# Minibinder variants against a GST C-terminal domain-containing protein

The target is a GST C-terminal domain-containing protein from Clupeocephala.

Target sequence: MALRELSSLEKFLGIKKLNKYSTQGERKVPVLQNNNAQSLVGLATISCHLVHEAKRRELLGDSAEQRAVVQQWLEYRLTRLDHCSRDEINIILKELNQYLVDKVYLAGNSITLADMLMYYGIHHIIMELAVQQKEKYLNVTRWFDHIQHYPGVRHHLPPVLKLPFKKR

Starting binder: MSEEDLSPEERRARRIVAEYLGSFKRKRVMKMPLEDAIFLARHYAEYMDSEKGEEALRLLEEARRRR

Nothing here is measured in a lab: structures and outcomes alike are computed predictions.

## Helix 3 and the target's tyrosines and tail

Trial 1 makes D36->V in the binder's helix 3, where the aspartate hydrogen-bonds to target Y105 and Y150. With valine introduced, predicted affinity falls sharply, and the starting design remains the current lead. The variant cannot be docked reliably, plausibly because valine has nothing to offer the two tyrosine hydroxyls.

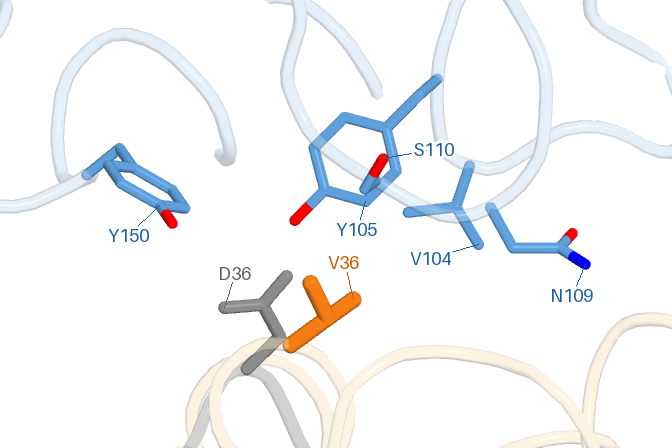
D36->V, with the old side chain gray, the new one orange, and target residues, including Y105 and Y150, blue. The close-ups each come from a single predicted structure, whose polar contacts are dashed; the text goes by what most predictions agree on, which may be fewer bonds.

Trial 2, M48->D, replaces a helix 3 methionine that only grazes target K167. The model estimates a large boost in binding, and this variant becomes the current lead. D48 lies against K167 and forms a salt bridge, while binder L21 loses its backbone hydrogen bond to target R142. An acid probably suits this basic tail better than an underused hydrophobic side chain does.

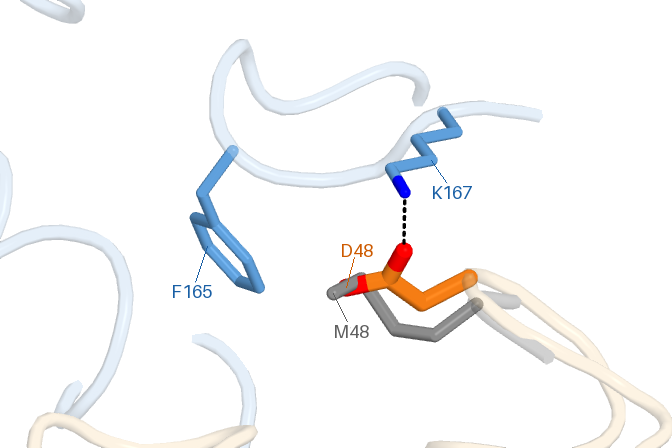
M48->D beside target F165 and K167.

## Helix 2 and the target's V101 to S110 stretch

Trial 3 combines F24->E and S50->P. Binder F24 rests on target V101 and D102, and S50, in helix 4, hydrogen-bonds to target R168. Predicted affinity goes up, so both mutations join D48 in the current lead. E24 keeps the same neighbours, P50 only brushes R168, and new hydrogen bonds link binder K25 to the target's V101 backbone and binder H43 to target K166. The gain may reflect better overall seating, but neither mutation can be credited alone.

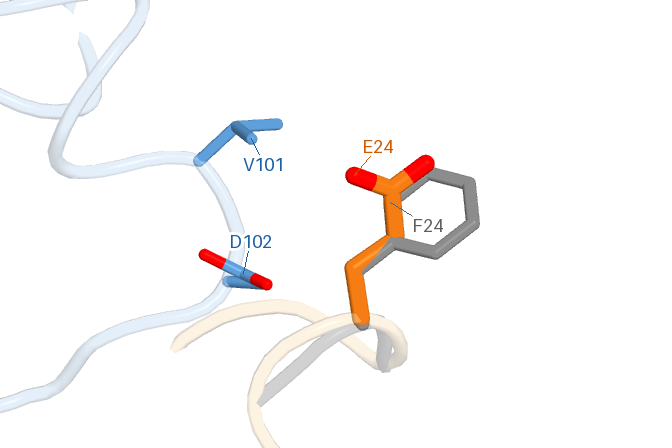
F24->E beside target V101 and D102.

Trial 4 pairs V29->F with K31->H. Binder V29 skims target V104, and K31 leans on target N109. From what the model says, the pair likely diminishes binding greatly, and it is dropped. No dependable complex emerges, so crowding by the two rings is only a guess.

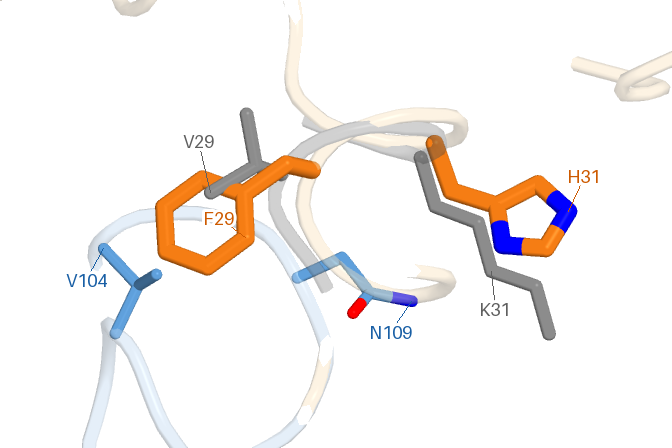
V29->F and K31->H laid onto the earlier design's pose, near target V104 and N109.

Trial 5 makes R28->Y and P33->H. Binder R28 lies against target V104 and the similarly charged K103, while P33, in the following loop, sits on target S110. This mutant is predicted to be strongly affinity-reducing, and the lead stands. Its placement is uncertain. Any relief of charge repulsion may be outweighed by a poorly fitting ring or by losing the proline's rigidity.

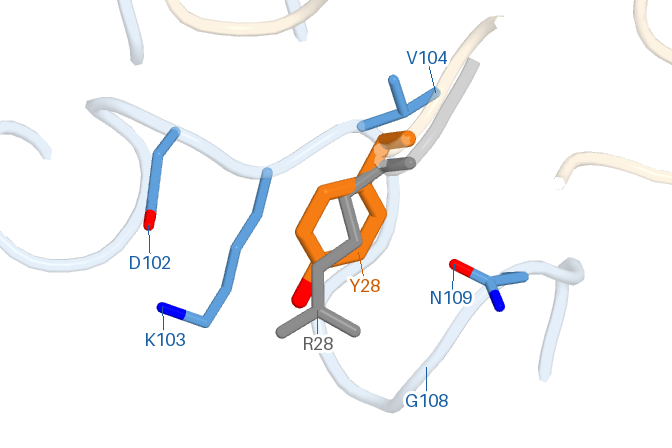
R28->Y near target K103, V104 and N109.

## Across helices 2 and 3

Trial 6 combines V29->A, at the light contact with target V104, and Y47->R. Binder Y47 rests on target K166 and makes backbone-to-backbone hydrogen bonds with K167 and R168. Swapping these in is expected to leave a much weaker binder, so neither is kept. A29 has no stable contact, and R47 forms a salt bridge with target D145 in place of the tail contacts. Binder H43 also releases K166. Losing hold of the tail seems a likely cost, although the alanine may contribute.

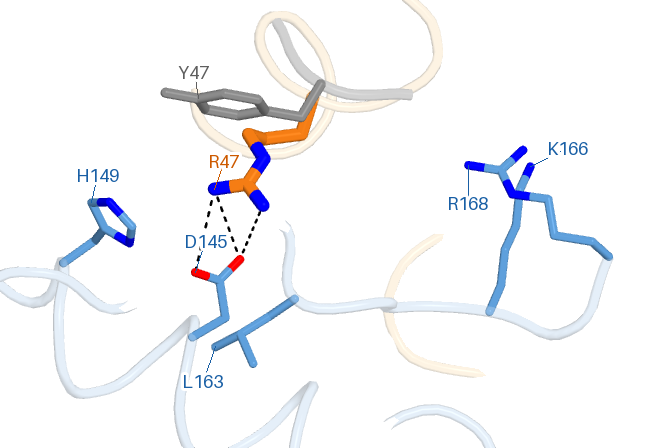
Y47->R among target D145, H149, K166 and R168.

Trial 7 tries R28->P, at the contact with target K103 and V104, together with P50->S, which reverts the residue brushing target R168. With both introduced, modelled affinity falls, and the lead is unchanged. P28 touches only V104, S50 finds no steady partner, and binder H43 and Y47 lose contact with target K166. Proline may distort helix 2, but the two mutations cannot be separated.

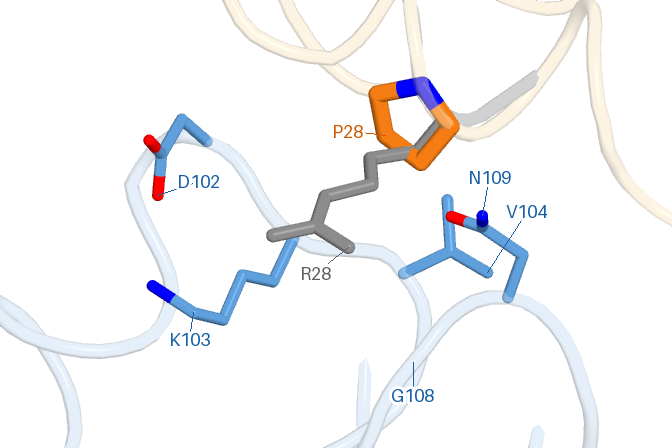
R28->P near target K103, V104 and N109.

Trial 8 makes R28->Y and D36->T, changing the binder's contacts with target K103 and V104 and with Y105 and Y150, respectively. The model estimates greatly diminished binding, and the pair is set aside. There is no trustworthy pose to inspect. Threonine may be unable to bridge the tyrosines, though Y28 also appears in the much weaker prediction of trial 5.

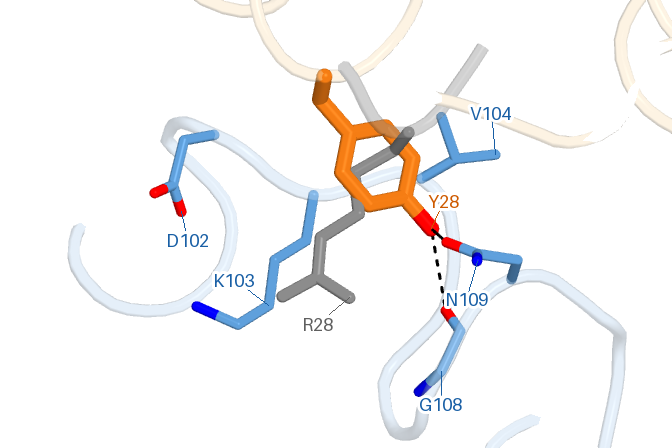
R28->Y with target D102, K103, V104 and N109.

Trial 9 is K25->F alone. The binder's lysine runs along target V101 through V104 and hydrogen-bonds to the V101 backbone and N139. Computed affinity is far down, so lysine stays. F25 contacts target D102, K103, V104 and R142 but makes neither hydrogen bond, and binder Y20 loses its backbone bond to R142. Although binder R28 gains hydrogen bonds nearby, the site appears to need lysine's slender chain and donor tip.

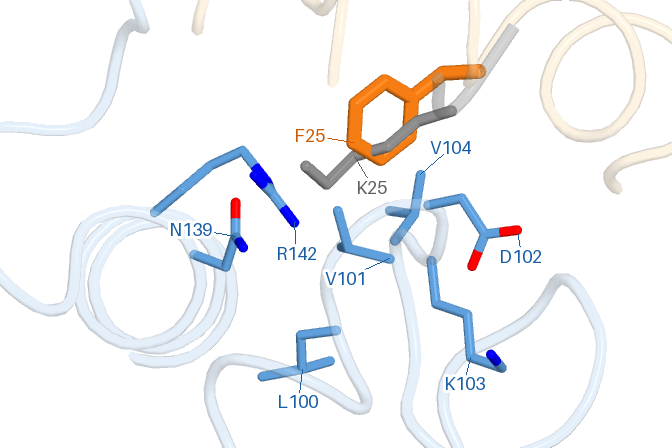
K25->F among target V101 to V104, N139 and R142.

Trial 10, M32->R, changes the binder's loop methionine, which rests on target V104. According to the model, this likely weakens binding severely, and methionine is retained. The variant has no convincing bound position. A charged group is presumably a poor partner for the nonpolar valine.

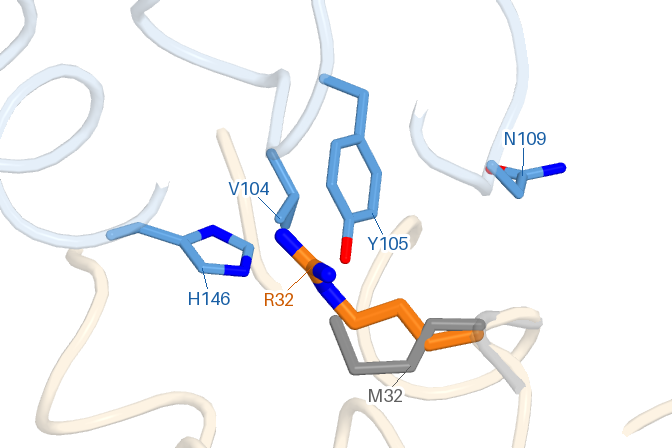
M32->R laid onto the earlier design's pose, near target V104, Y105, N109 and H146.

Trial 11 makes H43->Y. The binder's histidine hydrogen-bonds to target D145 and K166 and lies against H149 and K166. The prediction classes this mutant as affinity-reducing, and it is not carried forward. Y43 keeps the D145 bond and touches target H146 and H149, but lets go of K166. Histidine's compact ring may be better at linking the target's helix to its tail.

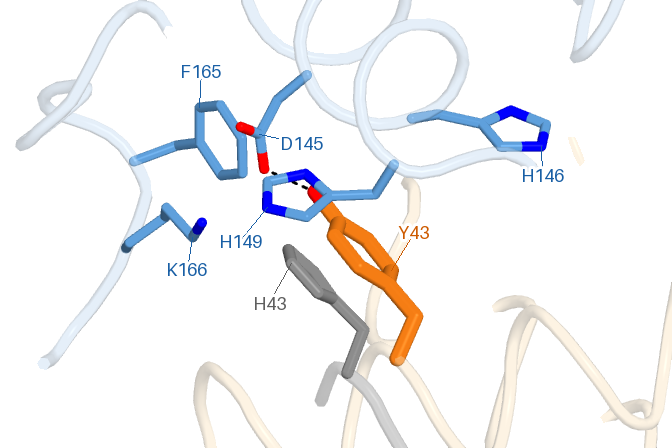
H43->Y among target D145, H146, H149 and K166.

## The V101 patch and the basic tail

Trial 12, E24->D, shortens the binder's acid beside target V101 and D102. The swap is expected to leave a weaker binder, so glutamate remains. D24 reaches only D102, and binder H43 and Y47 come away from target K166. Since the charge is unchanged, reach probably matters here.

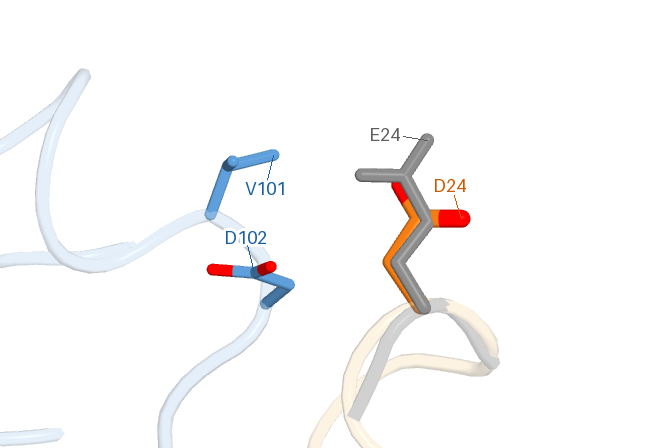
E24->D beside target V101 and D102.

Trial 13, D48->G, removes the binder side chain that forms a salt bridge with target K167. With glycine introduced, predicted affinity holds about steady, and the lead keeps D48. G48 hardly meets K167, and binder H43 and Y47 each lose a hydrogen bond to the tail. The salt bridge therefore looks dispensable, and the gain in trial 2 may owe more to removing methionine. Evidently, not every lost tail contact carries a predicted cost.

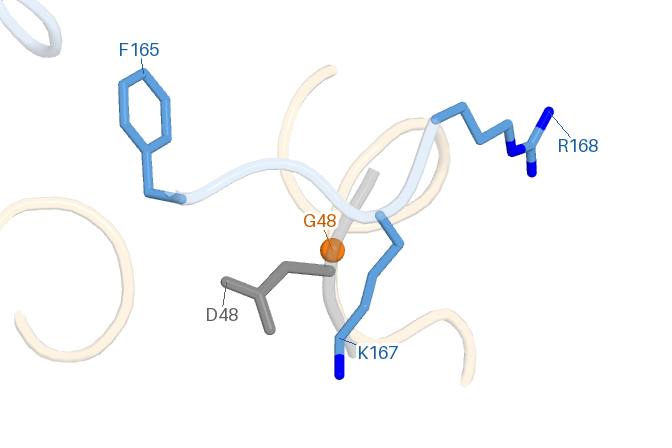
D48->G beside target F165, K167 and R168.

## Around target V104, Y105 and N109

Trial 14 combines D36->E, at the binder's link to target Y105 and Y150, with P50->E, next to target R168. The model estimates a large loss of binding, and the lead stands. E36 keeps both hydrogen bonds and E50 only grazes R168, but binder K25, K31 and P33 lose their packing against target V101, N109 and S110, respectively. The longer acid may push this region apart, though losing the proline could also matter.

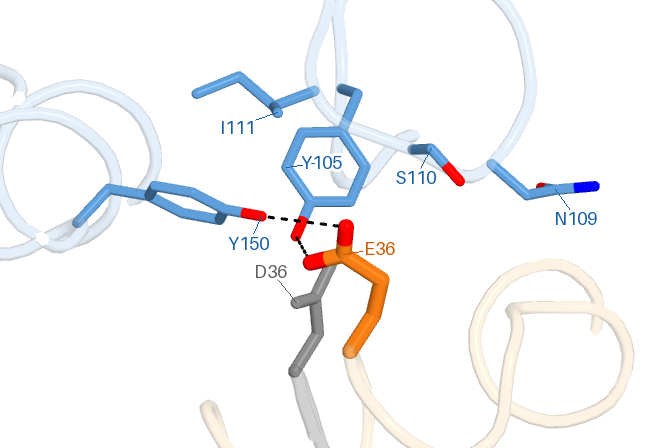
D36->E near target Y105, N109, S110 and Y150.

Trial 15 makes K31->S and E46->D. Binder K31 leans on target N109, and the E46 backbone hydrogen-bonds to target R168. Predicted affinity is sharply down, and neither mutation is kept. S31 hydrogen-bonds to N109 and D46 preserves the backbone bond, yet binder P33 leaves target S110 and binder D36 loses its bond to target Y150. The new hydrogen bond apparently fails to offset these shifts, which either mutation could cause.

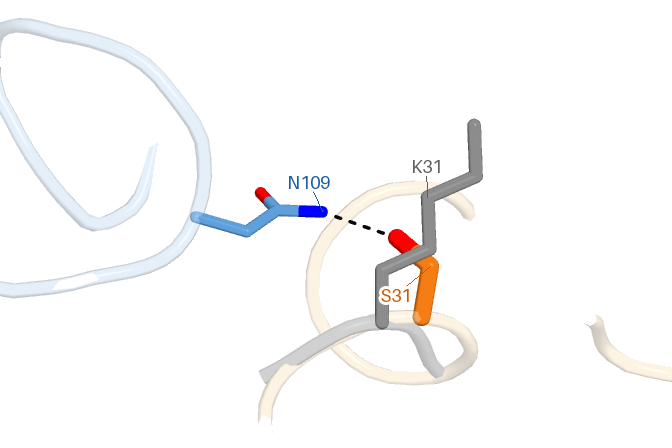
K31->S beside target N109.

Trial 16 pairs K25->H with V29->R, replacing the binder lysine bonded to target V101 and N139 and the valine skimming target V104. These swaps are expected to leave a far weaker binder, so the lead is retained. No reliable pose is found. Histidine may lack lysine's reach, consistent with trial 9, but the arginine's share is unknown.

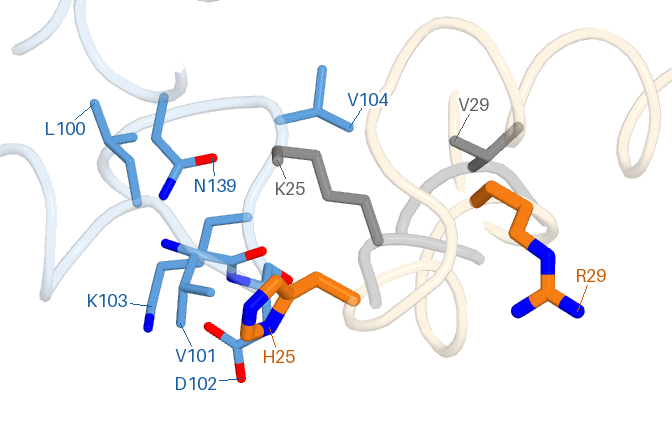
K25->H and V29->R laid onto the earlier design's pose, near target V101 to V104 and N139.

## The whole interface

The best design overall comes from trial 3 and carries F24->E, M48->D and S50->P. It is predicted to bind far better than the start, through a confidently modelled interface.

Final binder: MSEEDLSPEERRARRIVAEYLGSEKRKRVMKMPLEDAIFLARHYAEYDDPEKGEEALRLLEEARRRR

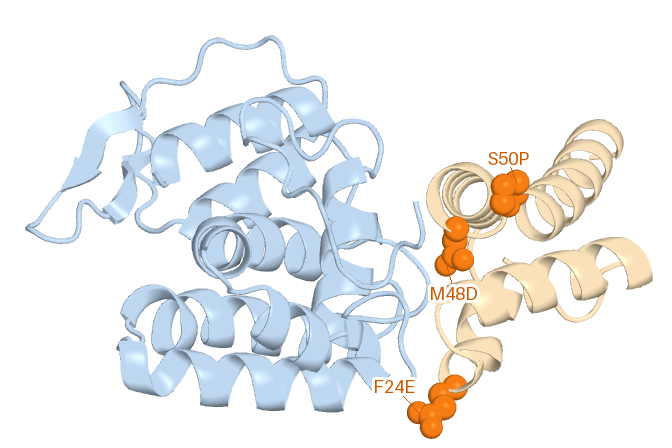
The final complex, with the target pale blue, the binder pale orange and side chains that differ from the start as orange spheres.

Along the target's V101 to S110 stretch, the predictions favor a binder with a long hydrogen-bond donor at K25, a nonpolar side chain at M32, and glutamate over aspartate at position 24. They also favor a short acid at D36, bridging target Y105 and Y150. Keeping binder R28, V29, K31 and P33 looks prudent, although that evidence comes only from paired mutations.

Toward the target's basic tail, the predictions favor histidine at binder position 43 and, less certainly, tyrosine at 47 and proline at 50. Position 48 accepts aspartate or glycine, while methionine fares worse than aspartate. The changes to avoid are a ring at 25, arginine at 32, valine at 36, and new local contacts that come at the expense of the surrounding network.